Tuning a minibinder against a DUF86 domain-containing protein

The target, a DUF86 domain-containing protein from Nostocales: MNSNVSTEEIVIILAGVEQTLRLIQATPEYRRLQASKYFTTSNDLVLNDAIQSIFEVLDGIEQVQIGLILPSE

The starting 93-residue minibinder: SKLSKSEVRELKKLAYGTYFQPKLIYKIMKKNGYSEEELEEAKEEIEEHKEALKKLLKESFGPEVELDFEEFDEELESYGNDFVEFYYSYFQN

In silico complex, binder last:
């Protein structure tokens, strides 16, 4: 049986991942870790960059949905 | 110091959103014919996730961020378990 996942389900799952990351970002433990001088990542990425990336993808999906509703001639 | 009422509300919203995600994934697995064993494992993971969320909130933010997963699940059921409609009603308003 093939997987059958709607666009709306994908959007909601991605939004839930974003909500989870925001919850983690709000915790005192994560804030302590990110503020540590030992916290290092490639290209200086922090948790907020992952959150913003998901937001950008969600916006991209929205643009596809708009394009399908209002197709160019 | 203590969290404001709006901070408590926002944290609960994030936590319920975190809880909602694996429940939706479970529904998708069921719709796609996953085995009864796979579905049972997923149900066990949902319960572990729920307990982990309770602990996380209590330890990170204190007892005023109290979740009522039974009430949440009852509200989802009131939407006929239409996860999409429920999501937009519950999280967008």

The site is a largely helical stretch near the target's N-terminus, with hydrophobic Ile12, Ile13, Val17 and Leu23 among charged and polar residues such as Glu9, Thr20 and Arg22. Binder helix 1 runs along it, flanked by helices 2 and 4. All structures and effects on binding here are computed estimates, not measurements. Each mutant edits the parent sequence, meaning the best binder so far.

1. Judged against the parent sequence, Gly17Gln + Thr18Gln + Ile28Tyr + Val84Tyr confers diminished predicted binding. No reliable bound arrangement emerges. In the parent, binder Thr18 hydrogen-bonds to target Thr20, while binder Ile28 and Val84 meet target Glu9 and Glu8/Ile12, respectively. Every replacement is larger, so crowding is plausible, though no single edit can be blamed.

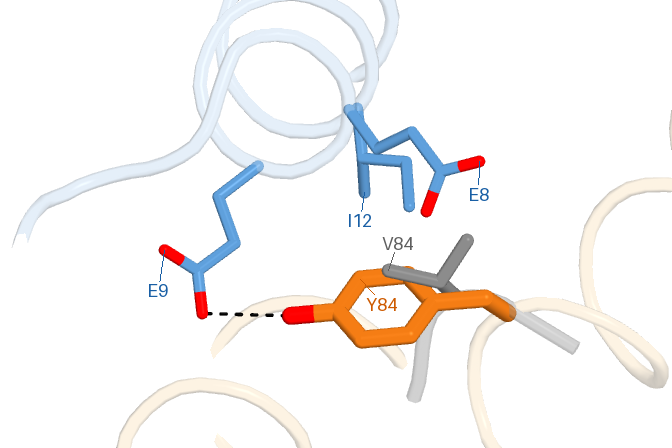
Val84Tyr near target Glu8, Glu9 and Ile12, with the old side chain gray, the new one orange and target residues blue. Each close-up shows one of several predicted models, with close polar atoms joined by dashes; the text follows the consensus of the predictions, so the two can differ.

2. The Lys13Pro + Leu14Ile + Phe61Leu + Phe83Trp mutant is predicted to bind less strongly than the parent sequence. Its placement is uncertain. Binder Leu14 originally lies against target Gln19, Arg22 and Leu23, and binder Phe61 against target Ala26 and Thr27. Both contacts may suffer, and proline could also distort helix 1.

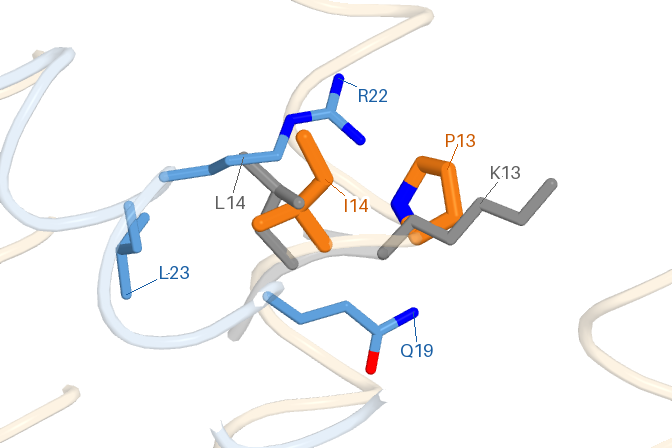
Leu14Ile and Lys13Pro beside target Gln19, Arg22 and Leu23.

3. Gln21Trp appears highly beneficial to predicted binding. Like the glutamine, the tryptophan covers target Ile13, Gly16 and Val17, but it trades a hydrogen bond to the Val17 backbone for bonds to the Gly16 backbone and Thr20. Glycine leaves room on a helix surface, which the broad indole probably fills between hydrophobic neighbours. Binder Leu24 also gains contact with target Glu9, and binder Leu57 with target Leu23. This mutant becomes the parent.

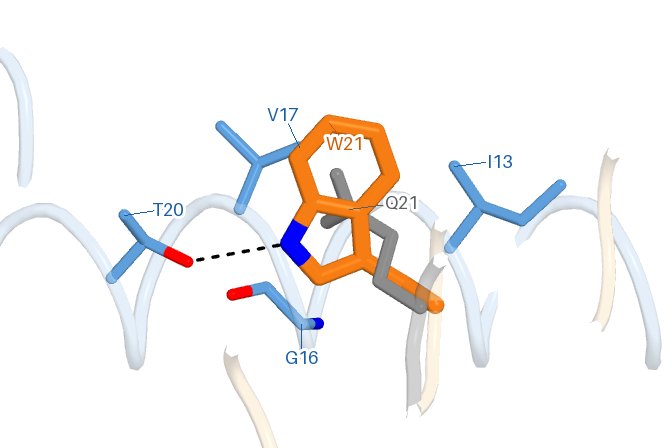
Gln21Trp with target Ile13, Gly16, Val17 and Thr20.

4. Modelling suggests that, upon Phe61Ile, the binder loses much of its affinity. The helix 2 phenylalanine spans target Leu23, Ala26 and Thr27, whereas isoleucine makes no lasting contact, and binder Ser60 loses target Thr27 too. Hydrophobicity alone seems insufficient without the ring's reach. Phe61 stays.

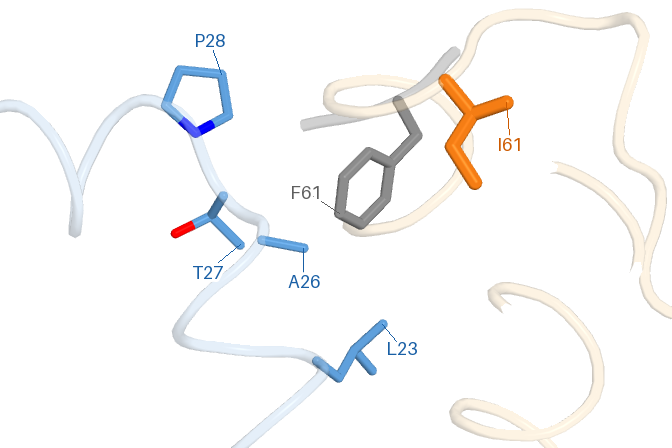
Phe61Ile near target Leu23, Ala26, Thr27 and Pro28.

5. Relative to the parent sequence, Lys31Arg + Asn32Gln + Leu57Met + Val65Ala confers improved predicted binding. Binder Arg31 keeps the lysine's salt bridge to target Glu9 while also touching Ser3 and hydrogen-bonding to the Asn4 backbone, as suits a guanidinium group with several donors. Binder Gln32 bonds to the backbone of target Ser3 instead of Asn4. Binder Met57 still meets target Leu23, loop position 65 stays off the interface, and binder Tyr87 gains target Ala15. The credit cannot be divided, and all four edits carry forward.

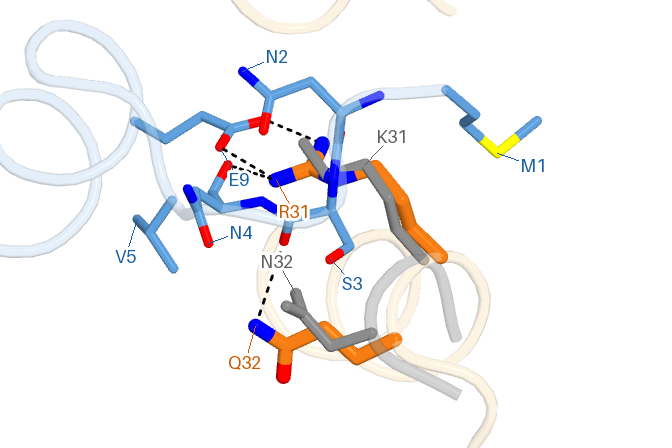
Lys31Arg and Asn32Gln beside target Ser3, Asn4 and Glu9.

6. The Tyr87Lys mutant is expected to bind far less strongly than the parent sequence. The helix 4 tyrosine rests against target Ile12 and Ala15; with lysine, no dependable complex is found. A flexible, charged side chain is probably a poor cover for this nonpolar patch.

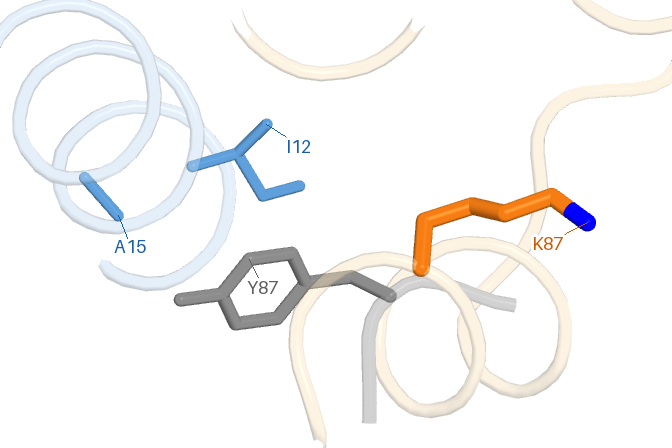
Tyr87Lys with target Ile12 and Ala15.

7. Leu56Ala appears roughly inconsequential for predicted binding. The helix 2 leucine touches target Leu23 and alanine loses that contact, suggesting that some visible contacts contribute little. With no gain, the parent keeps Leu56.

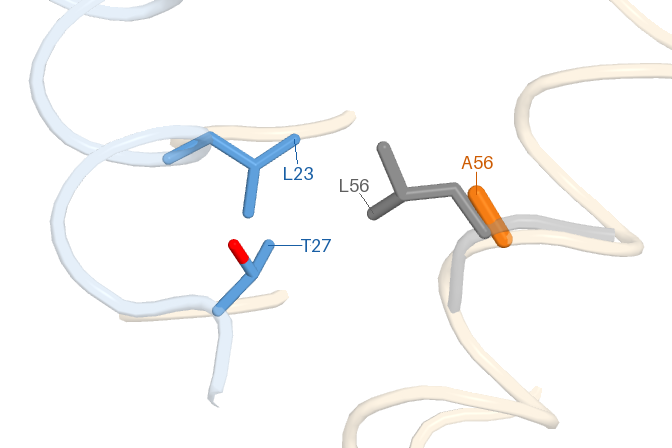
Leu56Ala near target Leu23 and Thr27.

8. Upon Leu14Ser + Leu24Phe + Met57Phe, modelled affinity falls sharply. Binder Ser14 only grazes target Gln19 and Leu23 and misses Arg22, while both phenylalanines keep their predecessors' partners. Binder Tyr88 gains a hydrogen bond to target Glu8, but binder Phe20, Ile28 and Ser60 lose target Ile12, Val5 and Thr27, respectively. Lost cover at position 14 and displacement by the rings are both plausible causes.

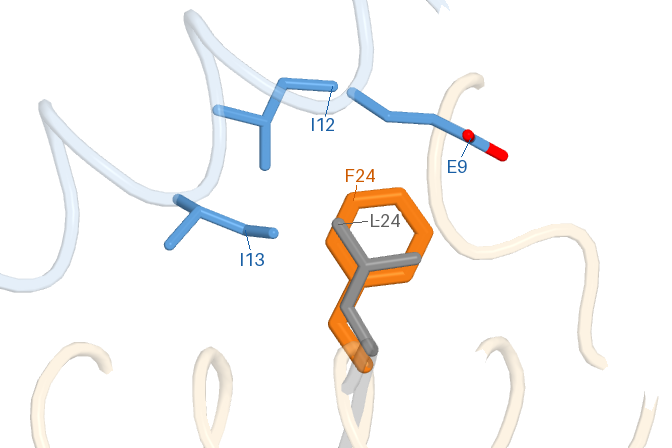
Leu24Phe with target Glu9, Ile12 and Ile13.

9. Compared with the parent sequence, Ile28Val confers weaker predicted binding. The helix 1 isoleucine nestles against target Val5 and Glu9, which valine scarcely reaches, and binder Met57 also loses target Leu23. The missing methylene group seems to matter for a snug fit.

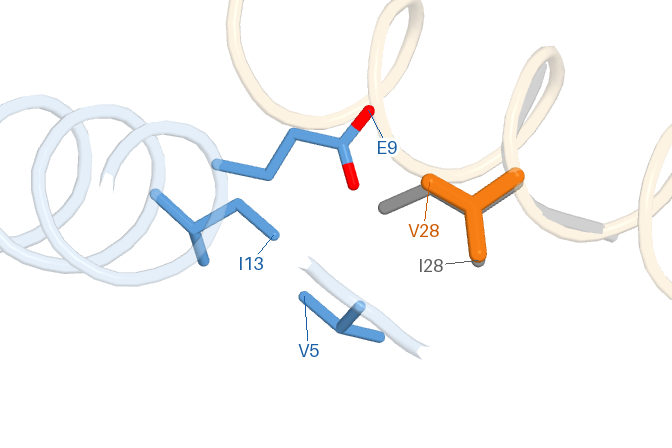
Ile28Val near target Val5, Glu9 and Ile13.

10. The Ala15Gly + Gly17Met + Phe20Asn + Arg31Met mutant is computed to bind much less strongly than the parent sequence. Binder Met17 gains contact with target Ala15 and Gln19, but binder Asn20 hardly touches target Ile12, which the phenylalanine covered. Binder Met31 gives up the salt bridge to target Glu9 and the bond to Asn4. Binder Trp21 loses its bond to target Gly16, and binder Tyr87 loses target Ala15. These losses probably outweigh the gain, and Gly15 may loosen the binder's helix.

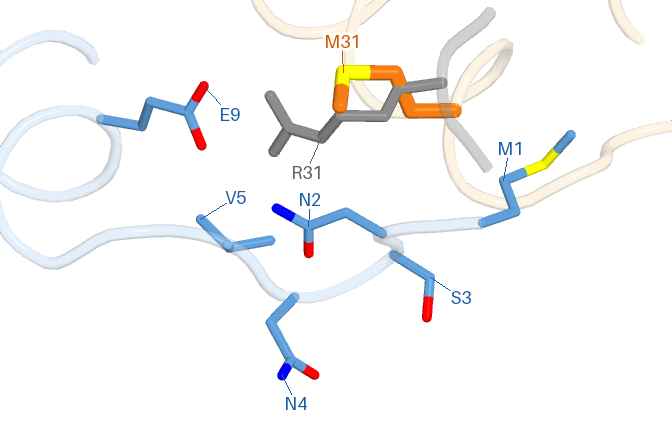
Arg31Met beside target Met1, Asn2, Ser3, Asn4 and Glu9.

11. Leu14Glu + Phe20Met + Leu56Met + Met57Leu appears strongly detrimental to predicted binding. Binder Glu14 loses target Leu23 and forms no salt bridge with Arg22 despite touching it. Binder Met20 only brushes target Ile12. Positions 56 and 57 keep target Leu23, with Met56 adding Thr27, but binder Phe61 loses Leu23 and binder Trp21 loses its bond to target Gly16. Thinner hydrophobic cover is a likely explanation.

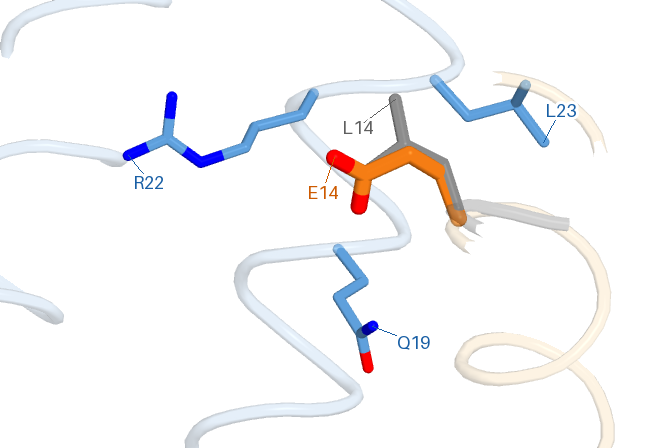
Leu14Glu with target Gln19, Arg22 and Leu23.

12. Modelling suggests that, with His49Ile + Ser89Ala + Gln92Lys, the binder gains affinity. None of these positions, in helices 2 and 4, contacts the target consistently before or after, and binder Met57 even loses target Leu23. The contacts do not explain the result; a steadier binder fold is one possibility. All three edits join the parent.

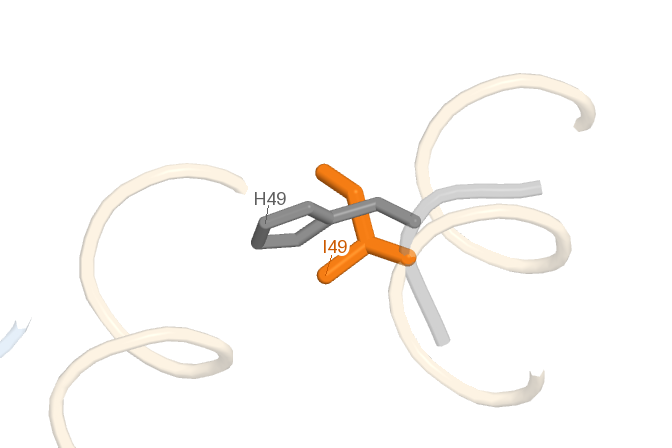
His49Ile, with no target residue close enough to be drawn.

13. Judged against the parent sequence, Trp21Asn confers greatly diminished predicted binding. Asparagine still touches target Ile13 and Gly16 and bonds to the Ile13 backbone, but loses Val17 and the bonds to Gly16 and Thr20. Binder Leu24 and Phe91 also lose target Glu9 and Gln19, respectively. As with the original glutamine, a smaller amide seems unable to match the indole's surface.

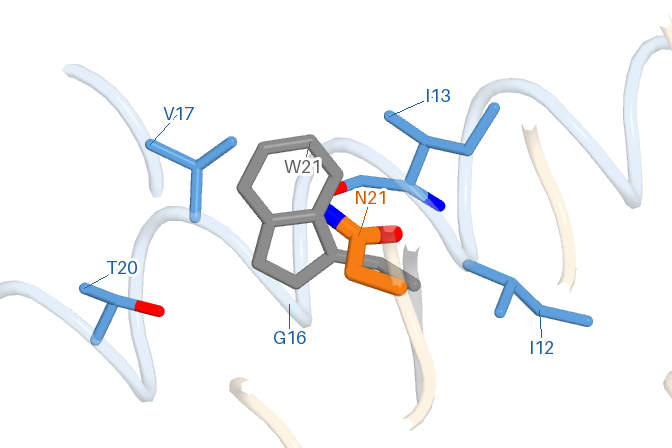
Trp21Asn with target Ile13, Gly16, Val17 and Thr20.

14. The Leu14Met + Leu56Phe + Met57Glu + Phe61Leu mutant is predicted to bind far more weakly than the parent sequence. Binder Met14 and Phe91 both lose target Gln19, while binder Phe56 keeps target Leu23 and Thr27. Binder Glu57 and Leu61 make no persistent contact. The loss at position 61 echoes Phe61Ile, although the other edits may contribute.

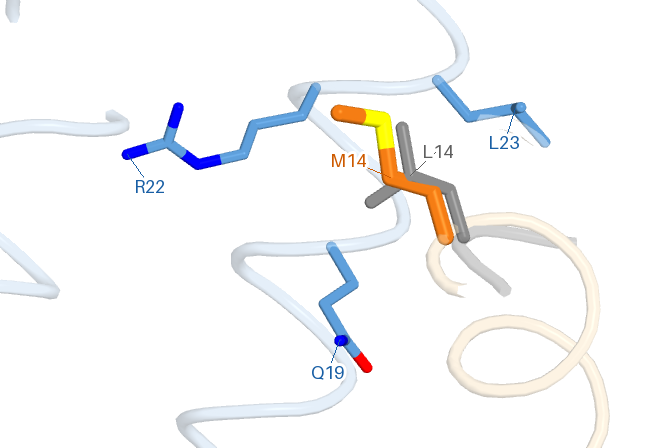
Leu14Met near target Gln19, Arg22 and Leu23.

15. Thr18Leu + Trp21Asn + Arg31Glu + Gln32Asn appears very detrimental to predicted binding. No trustworthy binding mode is found. Trp21Asn is already costly alone; in addition, binder Leu18 cannot replace the threonine's side-chain hydrogen bond to target Thr20, and binder Glu31 would likely repel target Glu9.

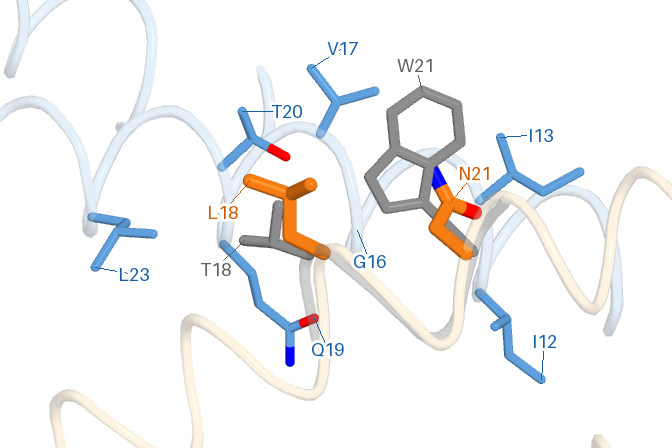
Trp21Asn and Thr18Leu near target Ile13, Gly16, Val17 and Thr20.

16. Upon Arg31Lys + Leu53Asn + Val84Thr + Tyr87Arg, the binder loses a great deal of modelled affinity. Binder Lys31 keeps the salt bridge to target Glu9 but loses Ser3 and Asn4. Binder Thr84 loses target Ile12 and binder Arg87 loses target Ala15, while position 53 remains marginal. Binder Leu24 and Phe61 also lose target Ile13 and Leu23, respectively. Polar groups may suit the nonpolar patch poorly, as Tyr87Lys suggests.

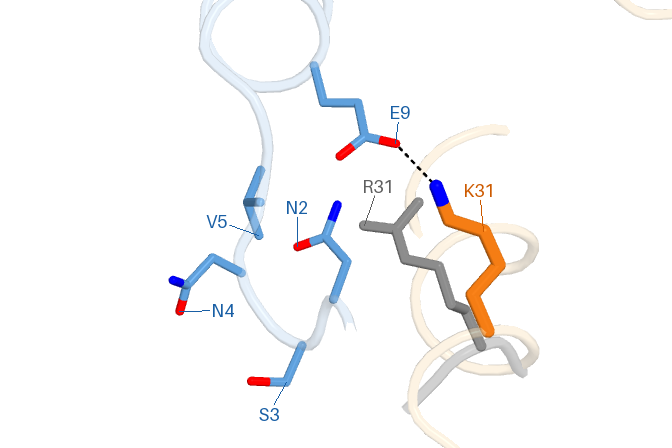
Arg31Lys beside target Ser3, Asn4 and Glu9.

The best design is mutant 12, carrying Gln21Trp + Lys31Arg + Asn32Gln + His49Ile + Leu57Met + Val65Ala + Ser89Ala + Gln92Lys. It is predicted to bind far better than the start, with a confidently modelled interface that also includes a salt bridge from binder Glu10 to target Arg22.

Its sequence: SKLSKSEVRELKKLAYGTYFWPKLIYKIMKRQGYSEEELEEAKEEIEEIKEALKKLMKESFGPEAELDFEEFDEELESYGNDFVEFYYAYFKN

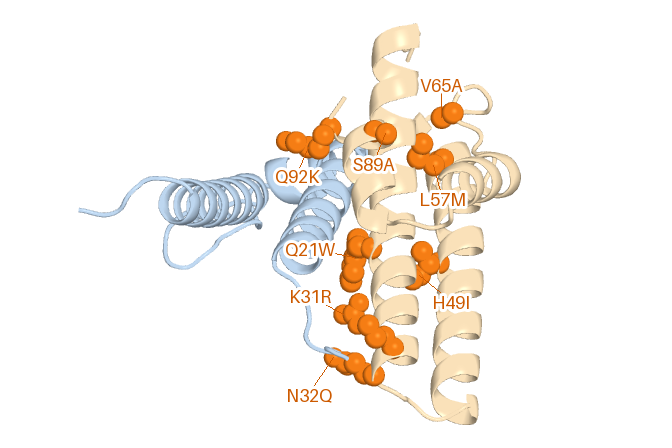
The final complex, with the target pale blue, the binder pale orange and side chains that differ from the start as orange spheres.

For this target, the predictions favor three aromatic binder residues: Trp21 over target Ile13, Gly16 and Val17; Phe61 against target Leu23, Ala26 and Thr27; and Tyr87 on target Ile12 and Ala15. Binder position 28 prefers isoleucine to valine beside target Val5, while position 56 tolerates alanine. With less certainty, since the evidence comes from combined edits, they favor hydrophobic Leu14, Phe20 and Val84 in the binder, Thr18 bonding to target Thr20, and Arg31 and Gln32 engaging target Glu9 and the N-terminal backbone. They argue against shrinking the aromatic anchors, placing charged or polar groups on the nonpolar patches, and removing the positive charge facing target Glu9.